The target is a CbrC family protein from Streptomycetaceae.

Target sequence: MSAALPSFRYHPEPVASGSVRESAEACACCERSTGWIYTATFYTAQDVNGQFCPWCIADGSAAERFEGEFTDSYGLDGVSEETLEHVTRRTPGFHAWQDPHWLVHCNDAAAFIGEVGYTELAAHPDALDQLRTDLRIGGWHDASRLENFLTHLAQGASAMLFRCTVCGTHLAYADAS

Starting binder sequence: GGVLTIRRPKLEEFLNKLIKEGIIKGFELREKKDDDARVEIIPTSEKFLRVMIFYPDGWEYREKIPLLKPLKL

Co-folded model of the target and the binder:
């Protein structure tokens, strides 16, 4: 039994979400073969030979050594600098068509759960209603077109599902090109 | 920094200029191309540039690009 994976407040199930997978590959930061590798995006101007283990993400050493970030800070206005640093430099990002957009609720970053389609999203009516509202505000004024878009999630665009770290409400945004 | 606002057809020309000047290494935009889209280019720090693309239908695209050296707009 290898060591337990680090706990990530803002990404509690990184294996289930697909951001972390088993691998014998050595970590590009610590050079150890820890058994696990992060597979999503890391933003840096430096050349990185390989991928990081989750431990070098959790302790911030990968982001510090390679002067990079796992997630853009877009949408994180109003959280503390500590939370911002934690999300962008010490939390695994996730696979997305565009750069990840980290959601906020109750003055904290929300926890990323996973990429979902309509069926799973509809099991969280709070997230579905919030996504519908956000899309309507964003220019989706035709209700039939909006509902058709939502019911076809996972067949093109996907929903990125989050859970508030404070109150437990679910949130989502739609990811597409 | 500041914010540069341009029309979508000028985006690749601008980013290629930044490559030529050694400011960025490259870019990979995975967005739909729409000549009517508005682009905002934002140095968010000395290390990163954000490209935002706003489409007429209300859709948005966002791309983070690492900087080799600070960009002043």

All structures and outcomes described here are computed predictions, and none has been tested by experiment.

Given Lys25Tyr and Met52Val in the binder, the model expects greatly diminished binding. In the starting design, loop residue Lys25 forms a salt bridge with target Asp47 and a hydrogen bond to the backbone of target Ala45, while Met52, on strand 3, rests against target Tyr74. The variant cannot be placed reliably on the target. Tyrosine lacks the charge and valine has less reach, so either substitution could be responsible.

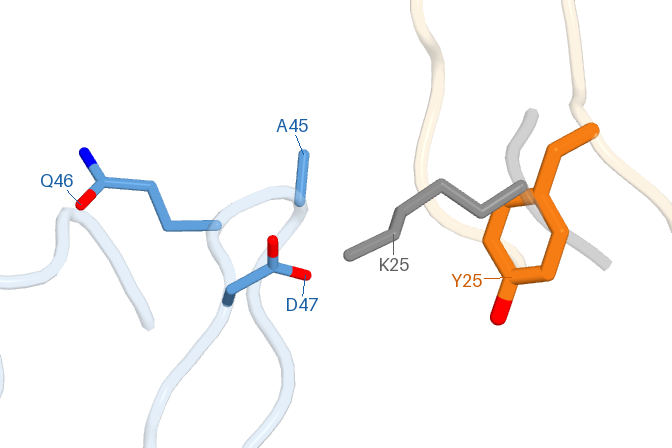
Lys25Tyr is shown near target Ala45, Gln46 and Asp47, with the old side chain in gray, the new one in orange and target residues in blue. Dashes in these pictures mark polar contacts in a single prediction; some don't hold up in repeat predictions, and the text doesn't count them.

Variant Arg50Tyr behaves in the prediction as a severely compromised binder. From strand 3, Arg50 pairs with target Asp72, hydrogen-bonds to Ser73 and lies against Tyr74. With tyrosine, no dependable binding mode emerges. A ring could offer packing, but the missing positive charge beside the aspartate is a likely cause of the loss.

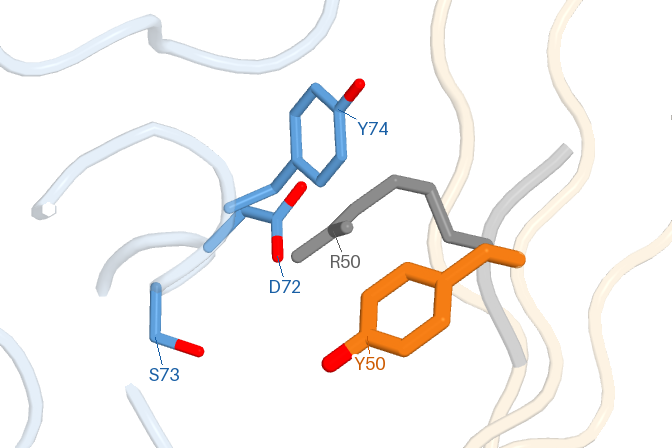
Arg50Tyr is shown with target Asp72, Ser73 and Tyr74.

Per the model, Lys47Arg with Phe48Glu probably impairs recognition of the target severely. The binder's Lys47 forms a salt bridge from a loop to target Glu67, and its Phe48, on strand 3, covers target Tyr43, Gly68 and Glu69. The variant's position is uncertain. Arginine preserves the charge, whereas glutamate replaces a ring with an acid near other acids, making it the likelier culprit.

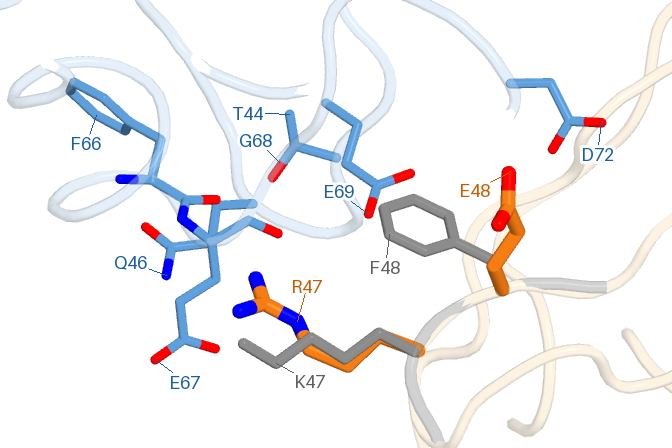
Phe48Glu and Lys47Arg, laid onto the earlier design's pose, appear with target Glu67, Gly68 and Glu69.

Assuming the binder acquires Phe48Val and Glu63Arg, the complex is predicted to be much less stable. No convincing arrangement is found. On strand 4, the binder's Glu63 sits near the like charge of target Asp99, so arginine there looks chemically reasonable. Valine, however, offers much less surface than Phe48 to target Tyr43, which may explain the result, although neither substitution is isolated.

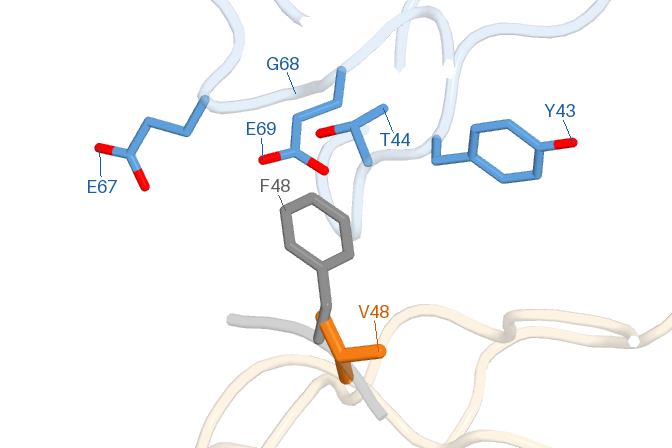
Phe48Val is shown with target Tyr43, Gly68 and Glu69.

With Arg62Phe and Leu68Phe, the model expects far weaker binding. Arg62, on strand 4, lies against target Tyr74, Asp99 and His101 and hydrogen-bonds to the backbone of Asp99 and Pro100. The binder's Leu68, in a loop, only grazes target Ala45. The new design has no well-defined placement, plausibly because a phenyl ring at 62 cannot donate hydrogen bonds.

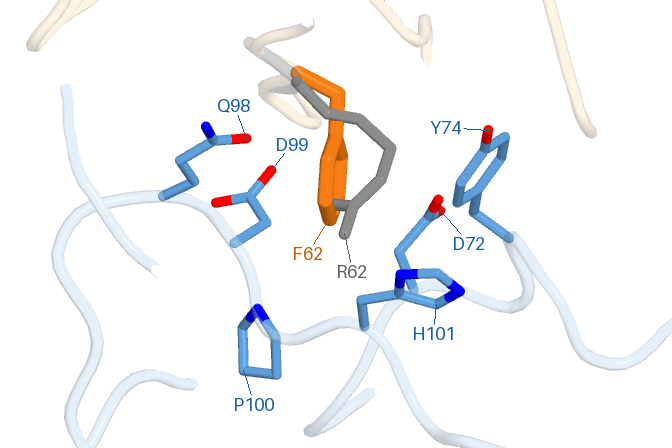
Arg62Phe, laid onto the earlier design's pose, appears with target Tyr74, Asp99, Pro100 and His101.

The variant carrying Lys47Arg and Leu68Lys behaves as an improved binder in the prediction. The binder's Arg47 keeps the salt bridge to target Glu67 and adds packing against it, although it also approaches the positive charge of target Arg89. Lys68, like the leucine, scarcely reaches target Ala45. The broader arginine contact may help, as may added positive charge near an acidic surface, but the credit cannot be divided. Both substitutions are carried forward in the best design so far.

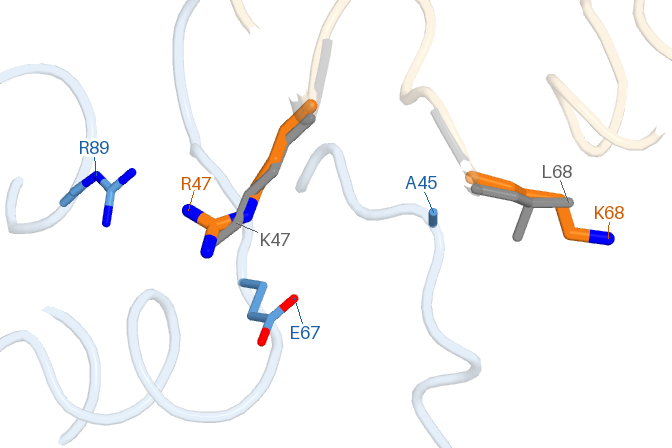
Lys47Arg and Leu68Lys are shown with target Ala45, Glu67 and Arg89.

According to the model, Lys25His probably does great harm to recognition. Histidine still packs against target Ala45 and makes a hydrogen bond to its backbone, but the salt bridge to target Asp47 disappears. The binder's Trp59 and Tyr61 also lose contact with target Ser177. Histidine is shorter and mostly neutral, so this result, like the earlier one with tyrosine, suggests that position 25 needs a long cation.

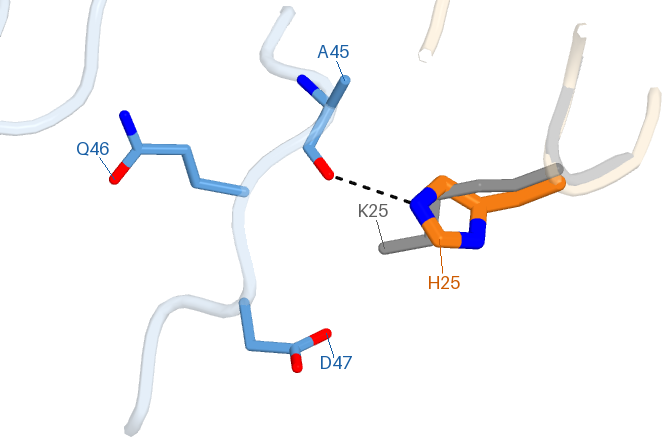
Lys25His is shown with target Ala45, Gln46 and Asp47.

If the binder takes on Arg30Gln and Glu31Phe, the modelled complex is much less stable. Loop residue Arg30 lies against target Trp97 and hydrogen-bonds to the backbone of Ala96 and Trp97, whereas Gln30 merely brushes Trp97 and Ser177. Phe31 makes no lasting contact where Glu31 grazed target Ser177, and the binder's Trp59 and Lys64 lose some contacts too. Arginine's flat, charged end suits an indole ring, so its removal is the more evident explanation.

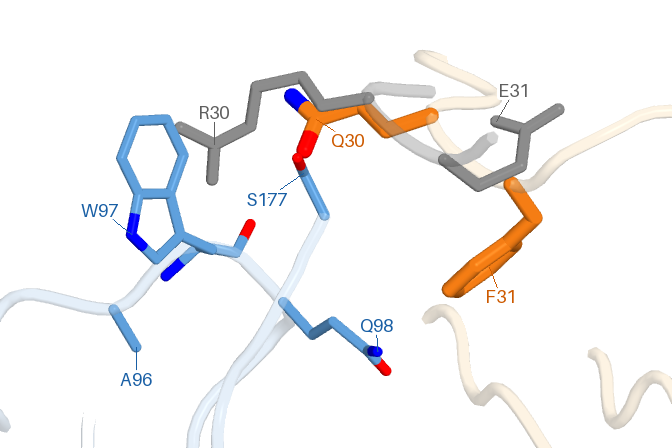
Arg30Gln and Glu31Phe are shown with target Ala96, Trp97, Gln98 and Ser177.

Given Glu63Lys, the model expects improved binding. A like-charge encounter with target Asp99 becomes a salt bridge, which apparently outweighs some packing lost by the binder's Trp59, Tyr61 and Arg62. The benefit of a cation here also strengthens the suspicion that Phe48Val caused the earlier loss alongside Glu63Arg. Lys63 joins the best design so far.

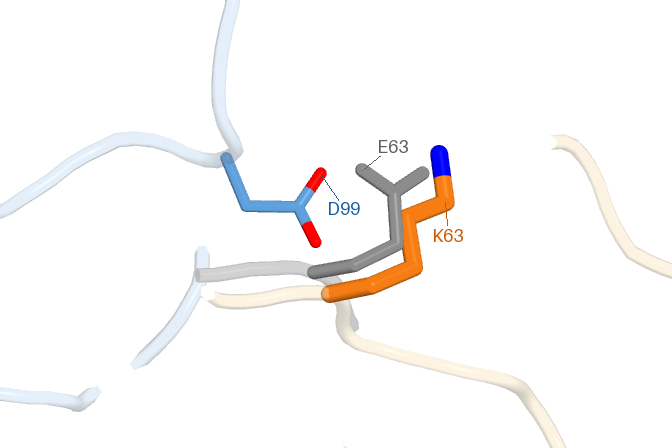
Glu63Lys is shown with target Asp99.

The variant with Arg62Val and Pro66Trp is predicted to be a badly compromised binder. In the best design so far, Arg62 pairs with target Asp72 and donates hydrogen bonds to the target backbone, while Pro66, on strand 4, fits against target Tyr43, Thr44 and Ala45. The model cannot settle on a complex for the variant. Valine has no polar tip and tryptophan may crowd the proline's site, so either could be at fault.

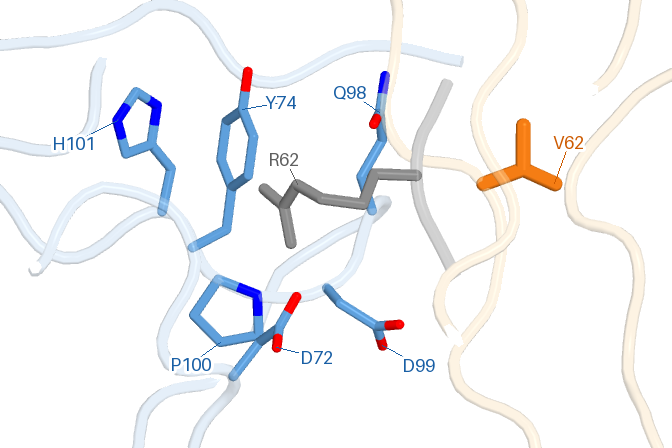
Arg62Val, laid onto the earlier design's pose, appears with target Asp72, Tyr74, Asp99 and Pro100.

Per the model, Tyr61Ile with Arg62Gln probably enhances recognition. Ile61, on strand 4, packs against target Gln98 as the tyrosine did. Gln62 gives up the salt bridge to target Asp72 but packs against it and Tyr74, retaining hydrogen bonds to the backbone of Asp99 and Pro100. The binder's backbone hydrogen bond to target Gln98 now comes from Arg30, with those from positions 60 and 62 gone. Its Arg50 regains target Ser73, and its Trp59 regains target Ala174.

Position 62 thus seems to need hydrogen bonding more than charge, which fits the phenylalanine and valine results. Neither substitution can claim the gain alone, and both enter the best design so far.

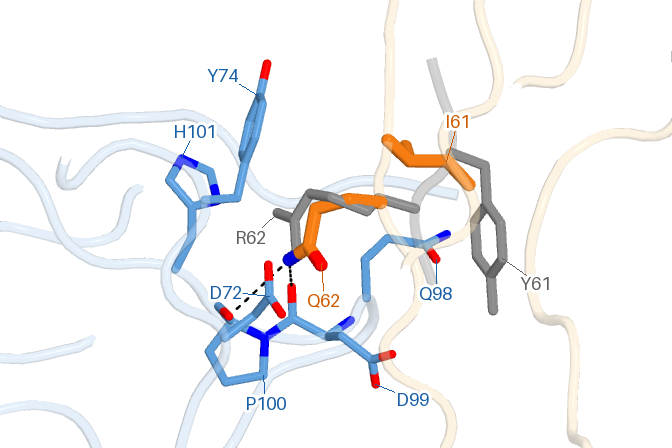
Arg62Gln and Tyr61Ile are shown with target Asp72, Tyr74, Gln98, Asp99 and Pro100.

Should the binder acquire Lys63Pro, the complex is expected to be far less stable. Lys63 both packs against and pairs with target Asp99, and the proline variant has no reliable docking position. Lost charge is probably only part of the reason, since the starting design docks with glutamate here. Proline also lacks an amide hydrogen and may distort strand 4.

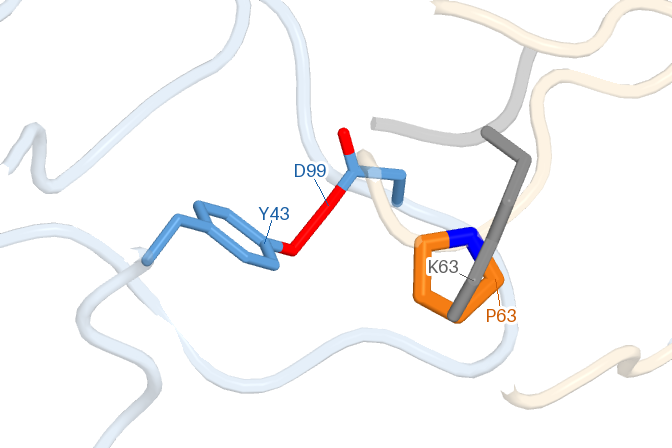
Lys63Pro is shown with target Tyr43 and Asp99.

Given Arg30Glu and Lys63Arg, the model expects sharply diminished binding. The variant's placement is unresolved. Arginine at 63 could in principle still pair with target Asp99, while glutamate at 30 reverses the charge beside target Trp97 and cannot donate arginine's hydrogen bonds. Position 30 is the stronger suspect, though Arg63 is not cleared.

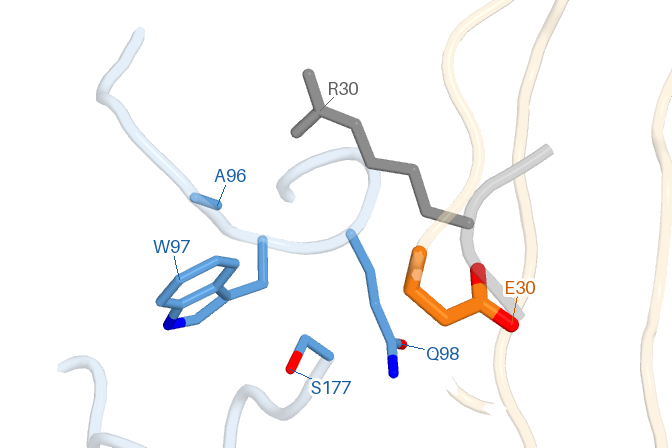
Arg30Glu is shown with target Ala96, Trp97 and Gln98.

Variant Lys64Val behaves in the model as a much poorer binder. From strand 4, Lys64 packs among target Tyr43, Glu69, Thr71 and Asp72, forming salt bridges with the acids. Valine keeps the backbone hydrogen bond to target Asp99 and packs against Tyr43, Asp72 and Asp99, but the salt bridges vanish, and the binder's Lys25 and Gln62 lose some packing. Nonpolar contact appears unable to replace a cation in this acidic site.

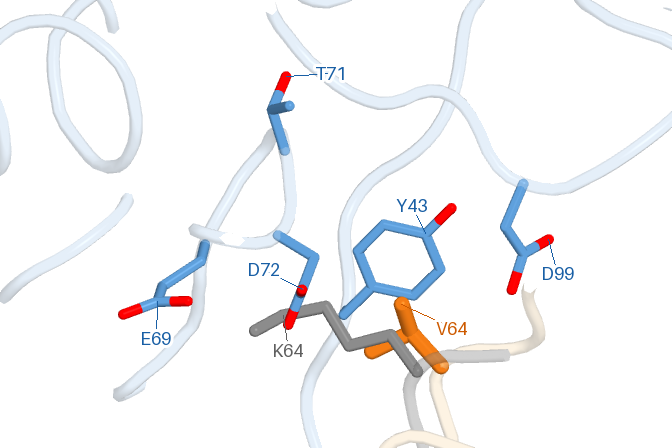
Lys64Val is shown with target Tyr43, Glu69, Thr71, Asp72 and Asp99.

By the model's account, Arg30Leu with Gly58Tyr probably weakens recognition greatly. Leu30 hardly reaches target Trp97, and the hydrogen bonds of Arg30 are gone. Tyr58, on strand 4, packs against target Gly138, which the glycine only skimmed, but the binder's Trp59 and Lys63 lose packing on target Ala174 and Asp99, respectively. Every replacement of Arg30 accompanies a large predicted loss, though always with a second substitution.

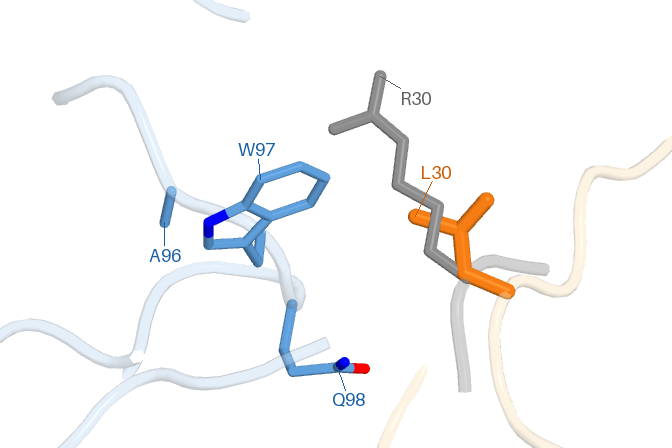
Arg30Leu is shown with target Ala96, Trp97 and Gln98.

Assuming the binder acquires Lys63Phe and Leu67Lys, the predicted complex is much less stable. No trustworthy binding mode is obtained. Phenylalanine cannot reproduce the salt bridge to target Asp99, while Leu67, in a binder loop, had only marginal contact with target Ala45. The lost charge pair may contribute, but the contacts do not fully explain so large an effect.

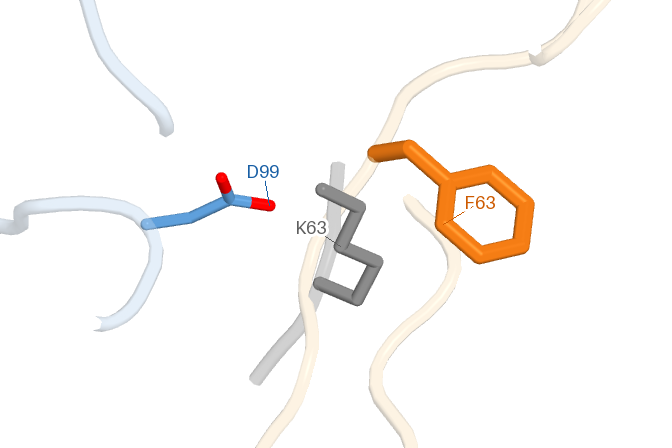
Lys63Phe, laid onto the earlier design's pose, appears with target Asp99.

The best design overall carries Lys47Arg, Tyr61Ile, Arg62Gln, Glu63Lys and Leu68Lys. It is predicted to bind far better than the starting design, through a confidently modelled interface.

Final binder sequence: GGVLTIRRPKLEEFLNKLIKEGIIKGFELREKKDDDARVEIIPTSERFLRVMIFYPDGWEIQKKIPLKKPLKL

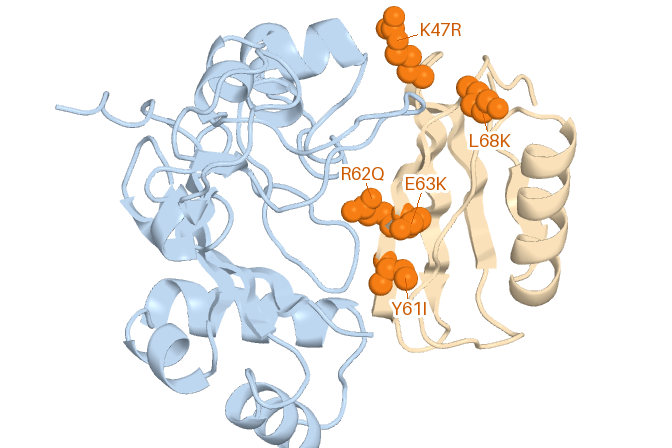
The whole final complex is shown with the target in pale blue, the binder in pale orange and side chains that differ from the start as orange spheres.

For this target, the predictions favor long, positively charged binder side chains facing its acidic loops: Lys25 at Asp47, Arg47 at Glu67, Arg50 at Asp72, Lys63 at Asp99, and Lys64 between Glu69 and Asp72. They also favor arginine at 30 against target Trp97, and a hydrogen-bond donor such as glutamine at 62, directed at the backbone of target Asp99 and Pro100.

Nonpolar packing completes the modelled interface, with binder Phe48 and Pro66 on target Tyr43, Met52 on Tyr74 and Ile61 on Gln98. The binder's Trp59, never varied, covers target Leu135, Ala174 and Ala176. The predictions argue against neutral replacements at 25, 50 and 64, and against an acid or proline at 63. Less directly, since the evidence comes from paired substitutions, they discourage replacing Arg30, shrinking or charging Phe48, and placing a nonpolar side chain at 62.